Target, a DUF6922 domain-containing protein from the Parcubacteria group: MTLPKFLESFLPSYDISKMDLYNPYDKKLIIEAVLNQGTTKEIKWLFKTYSKREIKNVLRNPSRGCWDARVLNFWTKIFGIKIHPIIYEMAILNLNPQPEKWERWFNFLKKRASKETLRRWQKLGLLKTTR

Starting nanobody, numbered sequentially along the chain: QLQLVESGGGLVQAGGSLRLSCTASGFTDIMGWFRQGPGKEREFVASILWSVGITYYADSVKGRFTISRDNAKNTLYLQMNSLKSEDTAVYYCAARSLENYYIPIESPEGYYWGKGTRVTVSS

Predicted structure:
Amino acid sequence: MTLPKFLESFLPSYDISKMDLYNPYDKKLIIEAVLNQGTTKEIKWLFKTYSKREIKNVLRNPSRGCWDARVLNFWTKIFGIKIHPIIYEMAILNLNPQPEKWERWFNFLKKRASKETLRRWQKLGLLKTTR
Amino acid sequence: QLQLVESGGGLVQAGGSLRLSCTASGFTDIMGWFRQGPGKEREFVASILWSVGITYYADSVKGRFTISRDNAKNTLYLQMNSLKSEDTAVYYCAARSLENYYIPIESPEGYYWGKGTRVTVSS
């Protein structure tokens, strides 16, 4: 299935011809791109292409650093989504990182991470050791 | 030009119910209700995203008020239950395009307005 040409300008780092509307990773990229950048026509295309549930799922777990704060506020409210403050804060583009914010975000992610993910982080030296 | 005509306001006892209607002369992307109490600023009550029917409510009315639509009649409704004295206000039907999603849904900016209908809740 051929993706609409308008997506090329929203996803300039991606080859649209290799993307799939129903691949979970591509779907999240497409939904976020259109909600952040789309005209009314393109947003209506999004609503015809994906279900309310699919769009809500993306809004519950917005990608880190991908959102304008005003835009995320608009869509989460319209869809009745409440996002944990840490997830919201990390989703907003932040050009001035704060160590305390990073520490809270990382601790939040550790509580949600699988055992497999935690082992990988340990191997990469991303977790503090007790000693 | 989009025209919005409200009706259904009136005097009602606290704890009572009232249903507001708004007939629109054309289509828009988002419709909703605002209200303005005595000496207060116009405040957001509820919205509906017309094409998909998704609703959003101010915390002060959630669970008591229900926004709905009749697409065939191009009519917006607000069912108000368990009314309180603080619900006393002029209620405005409001509409906006989806193009302004950088402006908060609760902000009065960017809306087309009806003339309003008065609701008085007596204690």

All structures and binding effects reported here were predicted by computation, and none was measured.

## Step 1: T55M

With the swap T55M, the nanobody was predicted to bind far more weakly than the starting sequence. Binder Thr55 had only grazed target Ile78, yet the methionine variant could not be placed reliably on the target. So slight a contact did not explain so large an effect.

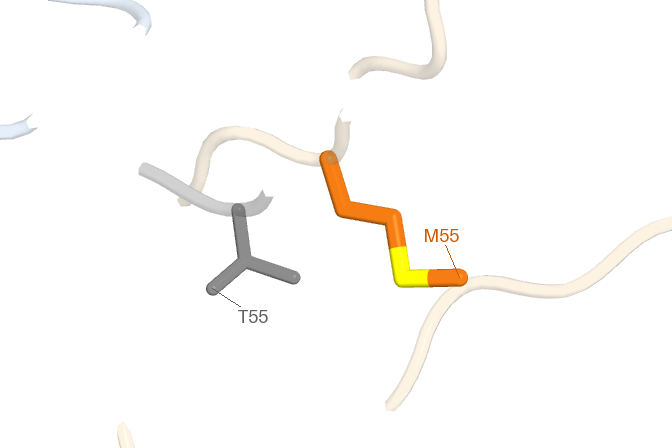
The T55M site, with no target residue near enough to draw; close-ups show the old side chain in gray, the new one in orange and target residues in blue. In every panel, a dashed line is a polar contact in that particular model; only those that persist from model to model count as bonds in the text.

## Step 2: E106R

E106R was predicted to be very harmful. Binder Glu106 had rested against target Lys77 and formed a salt bridge with it, whereas arginine gave no well-defined complex. Reversing the charge probably turned an attraction into a repulsion between two positive side chains.

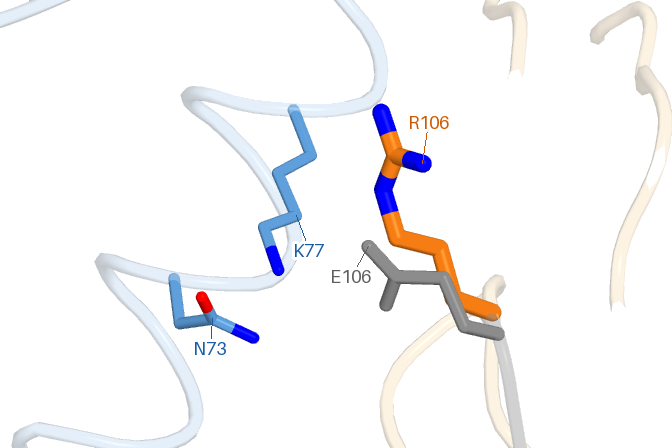
E106R overlaid on the parent's pose, with target Asn73 and Lys77.

## Step 3: T55L

The T55L variant was predicted to bind more weakly, so the starting design remained the parent sequence. Leucine replaced the threonine that brushed target Ile78 and left the binding mode uncertain. Since both larger, nonpolar residues fared poorly, the small, β-branched threonine may have supported the nanobody's local structure, although the contacts did not establish this.

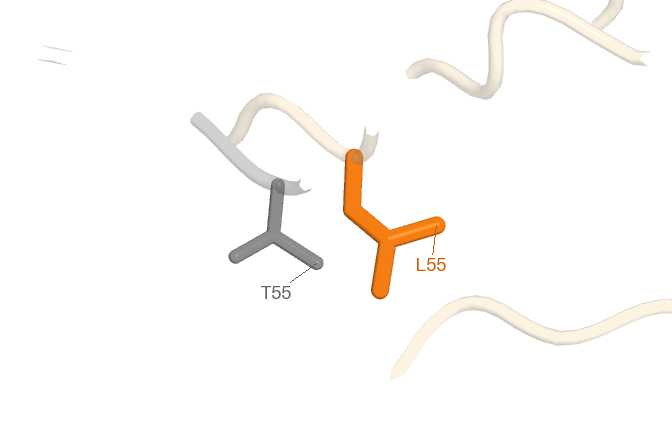
The T55L site, with no target residue within drawing range.

## Step 4: E99D

E99D was predicted to be helpful, and this variant became the parent sequence. Like the glutamate before it, binder Asp99 hydrogen-bonded to both the backbone and the side chain of target Thr40. Next to it, binder Leu98 lost contact with target Phe74. Aspartate carries the same charge on a side chain one methylene shorter, so it may have made these bonds with a better fit or less loss of flexibility.

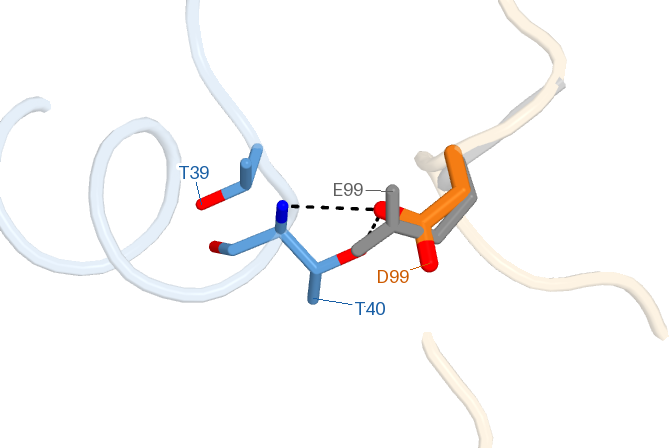
E99D beside target Thr39 and Thr40.

## Step 5: R96S

After the R96S swap, the nanobody was predicted to bind more weakly, and arginine was retained. Binder Arg96 had made marginal contact with target Phe74, while serine had no persistent partner. New contacts from binder Leu98 to target Lys44 and from binder Asp99 to target Thr39 did not compensate. Arg96 may have acted indirectly, by shaping the binding loop that follows it.

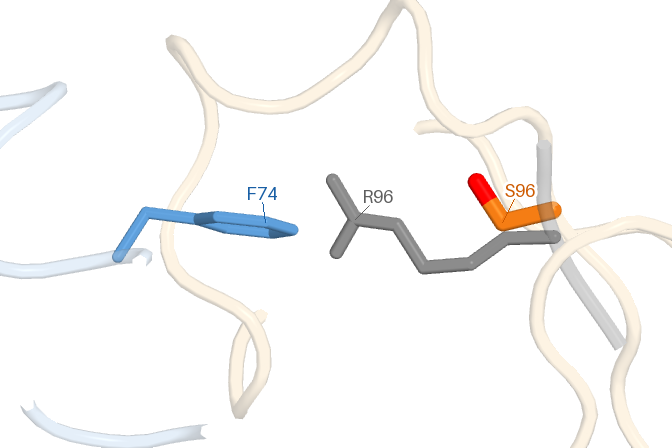
R96S with target Phe74.

## Step 6: L98T

L98T was predicted to be harmless but brought no gain, and it was not carried forward. Binder Leu98 had lain against target Ile43 and Trp75, whereas threonine held no lasting contact.

Elsewhere, binder Leu49 moved from target Phe47 to Phe74 and Trp75, and binder Asp29 exchanged its salt bridge to target Lys44 for contact with Thr40. Binder Asp99 lost its hydrogen bond to the backbone of target Thr40. These gains and losses appeared to cancel.

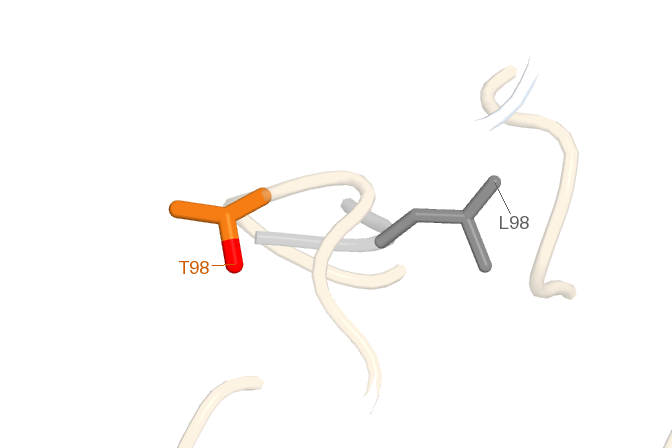
L98T with the old binder overlaid on the new pose and no target residue near enough to draw.

## Step 7: L98D

The L98D variant was predicted to bind far more weakly than the parent sequence. With aspartate in place of the leucine that met target Ile43 and Trp75, no dependable binding arrangement emerged. Because threonine had been tolerated, the loss of leucine was an unlikely cause. The cost more probably came from placing a negative charge beside a hydrophobic patch.

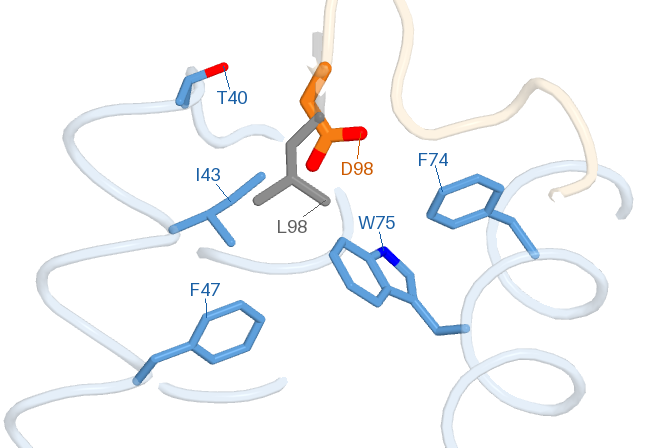
L98D overlaid on the parent's pose, with target Thr40, Ile43, Phe47, Phe74 and Trp75.

## Step 8: Y101K

Y101K left predicted binding about the same, and the parent sequence kept its tyrosine. Lysine preserved the hydrogen bond to the backbone of target Gly38 and the packing against Ile43, Val71, Phe74 and Trp75, though not the contact with Asn36. Its hydrocarbon stem and polar tip apparently stood in for the ring and hydroxyl.

Binder Asp29 also gained packing and a hydrogen bond with target Thr40, and binder Leu98 regained target Phe74. Binder Glu106 lost its packing against target Lys77.

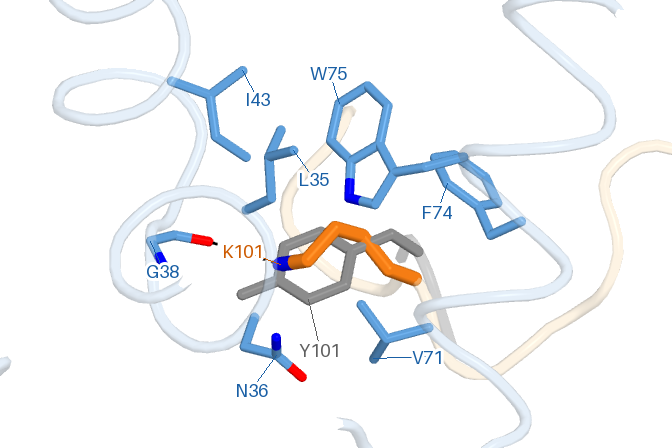
Y101K among target Leu35, Asn36, Gly38, Ile43, Val71, Phe74 and Trp75.

## Step 9: D99Q

The swap D99Q was predicted to be strongly harmful and was dropped. Binder Asp99 had hydrogen-bonded to target Thr40 and its backbone, but the glutamine variant had no clear position on the target. Glutamine is close in size to the original glutamate, which had made the same bonds, so the missing carboxylate was a likelier cause than length alone.

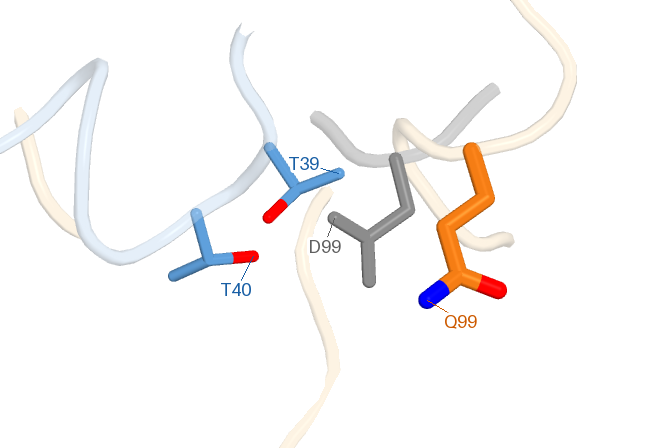
D99Q beside target Thr39 and Thr40.

## Step 10: I105G

With I105G, the nanobody was predicted to bind much more weakly, and isoleucine stayed. Binder Ile105 had covered target Phe74 and Ile78, and with glycine the complex could not be modelled with any certainty. Removing the side chain probably uncovered this hydrophobic helix surface and may also have loosened the binder loop.

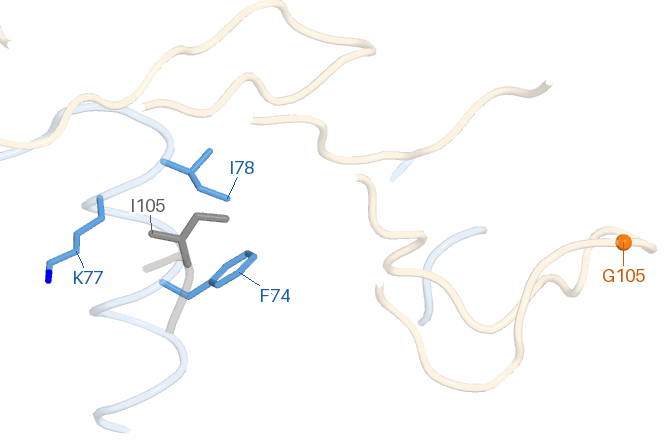
I105G overlaid on the parent's pose, with target Phe74, Lys77 and Ile78.

## Step 11: L98Q

The L98Q variant was predicted to bind more tightly, making E99D+L98Q the parent sequence. Glutamine gave up leucine's contacts with target Ile43 and Trp75 without forming stable ones of its own, and the nanobody shifted on the target.

Binder Leu49 left target Phe47 for Phe74, binder Ser51 met target Lys44, and binder Ile54 parted from target Lys52. Binder Asp29 traded its salt bridge with target Lys44 for contact with Thr40. The benefit presumably arose from this reseating, although threonine had caused some of the same changes without a gain, so the contacts explained it only in part.

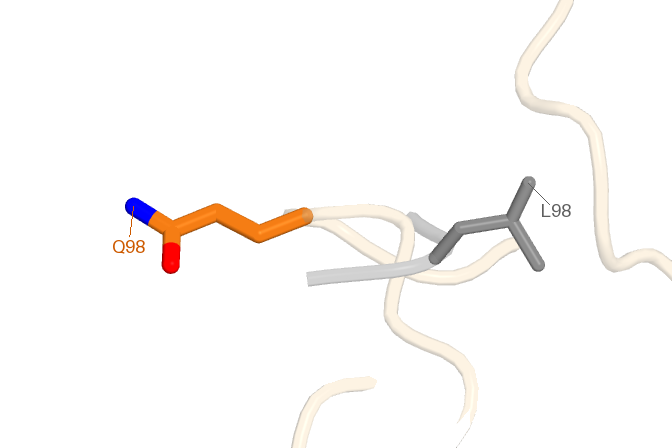
L98Q with the old binder overlaid on the new pose and no target residue within drawing range.

## Step 12: Y101R

Y101R was predicted to be very harmful and was not kept. In the reseated parent, binder Tyr101 hydrogen-bonded to target Thr40 and lay against Thr40, Ile43, Phe74 and Trp75. Arginine instead bonded to the backbone of target Leu35, Asn36 and Gly38 and touched Val71, Phe74 and Trp75.

The nanobody moved again, separating binder Leu49 from target Phe74 and binder Tyr56 from target Ile78. Binder Asp29, Ile54 and Gln98 gained contacts with target Thr40, Lys52 and Ile43, respectively. The new bonds may have drawn the binder out of a better hydrophobic fit. Charge alone was a doubtful explanation, as lysine had been tolerated, albeit in an earlier parent.

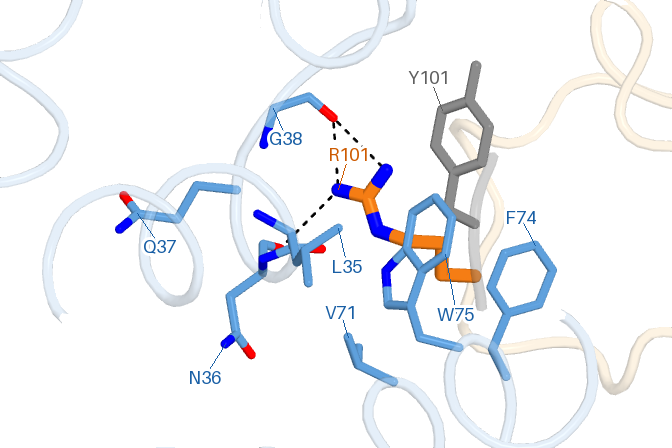
Y101R among target Leu35, Asn36, Gln37, Gly38, Val71, Phe74 and Trp75.

## Step 13: L49D

Much weaker binding was predicted for L49D, and the parent sequence was unchanged. Binder Leu49 had sat against the rings of target Phe74 and Trp75, and the aspartate variant found no reliable fit. Burying a carboxylate there would probably strip away its water without supplying a compensating charge.

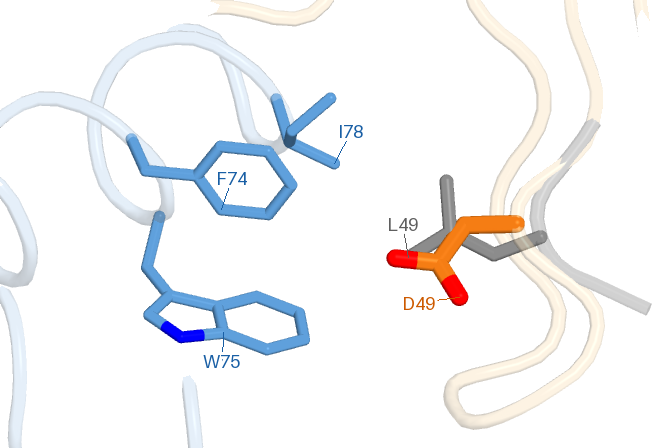
L49D overlaid on the parent's pose, with target Phe74, Trp75 and Ile78.

## Step 14: L49Y

L49Y was predicted to be strongly harmful, so leucine was retained. Its packing against target Phe74 and Trp75 gave way to a poorly defined complex. Tyrosine can pack well against aromatic residues, so the result suggested that its bulk or its hydroxyl did not suit this site.

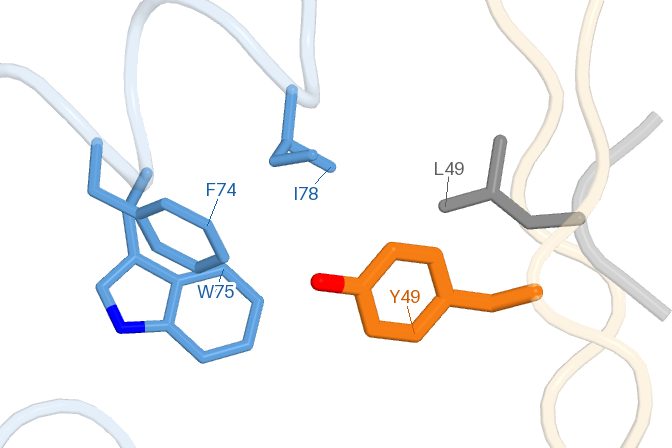
L49Y with target Phe74, Trp75 and Ile78.

## Step 15: V52M

With V52M, the nanobody was predicted to bind more tightly, and the swap joined the parent sequence. Binder Val52 had reached only target Phe47, whereas methionine kept that contact and extended to Ile43. The longer, flexible side chain probably covered more of this helix's hydrophobic face.

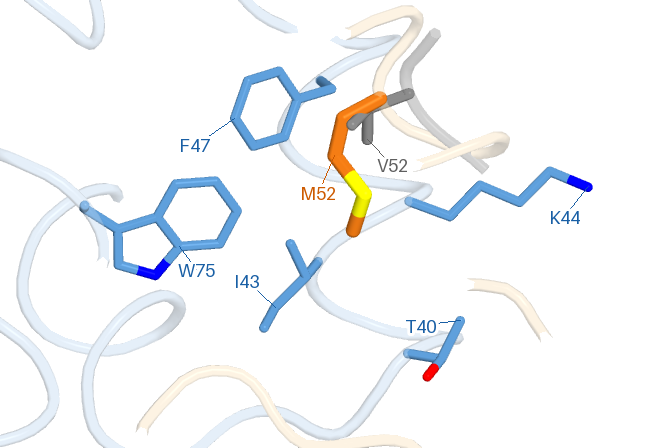
V52M with target Thr40, Ile43, Lys44, Phe47 and Trp75.

## Step 16: Y102M

The Y102M variant was predicted to bind more weakly and was not carried forward. Both tyrosine and methionine lay against target Arg70 and Val71, so a change of partners did not account for the loss. A flat ring may have matched the arginine's surface better than a flexible chain.

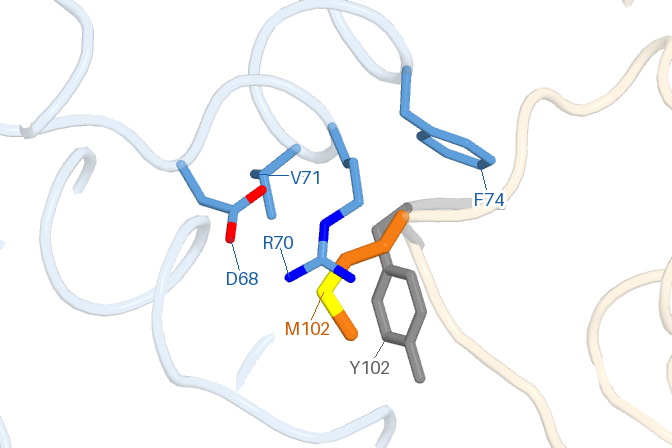
Y102M with target Asp68, Arg70, Val71 and Phe74.

## Final design and the target's preferences

The best design of the series carried V52M+L98Q+E99D. It was predicted to bind far more tightly than the starting nanobody, and its interface was modelled with confidence.

Final sequence: QLQLVESGGGLVQAGGSLRLSCTASGFTDIMGWFRQGPGKEREFVASILWSMGITYYADSVKGRFTISRDNAKNTLYLQMNSLKSEDTAVYYCAARSQDNYYIPIESPEGYYWGKGTRVTVSS

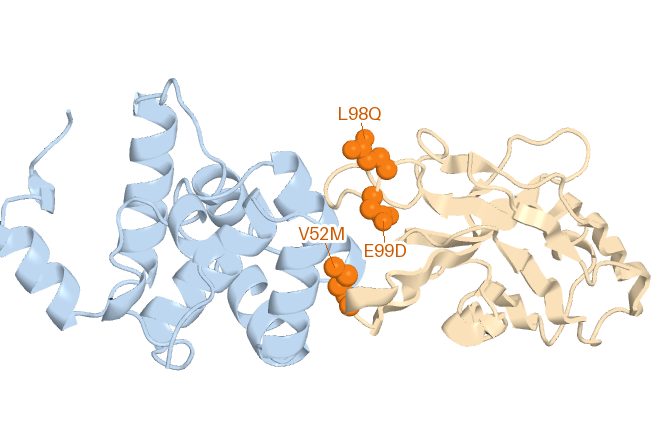
The whole final complex, with the target in pale blue, the binder in pale orange and the side chains of V52M+L98Q+E99D as orange spheres.

The predictions favored a binder that covered the hydrophobic helix faces formed by target Ile43, Phe47, Phe74, Trp75, Ile78 and Phe79. Binder Leu49, Met52, Ile54, Tyr101 and Ile105 supplied most of this cover. Among the residues tried in the binder, leucine was preferred at 49, the longer methionine at 52 and isoleucine at 105, while 101 accepted tyrosine or, in the earlier pose, lysine. Around this core, the predictions favored aromatic binder Tyr102 against target Arg70 and Val71, and acidic binder Glu106 opposite target Lys77.

Binder Thr55, Arg96, the neutral, polar Gln98 and the short, acidic Asp99 were also preferred, although none was among the steady contacts of the final complex. In the binder, the predictions disfavored negative charge at 49 or 98, tyrosine at 49, larger nonpolar residues at 55, serine at 96 and arginine at 101 or 106. They likewise weighed against removing the carboxylate at 99, the ring at 102 or the side chain at 105.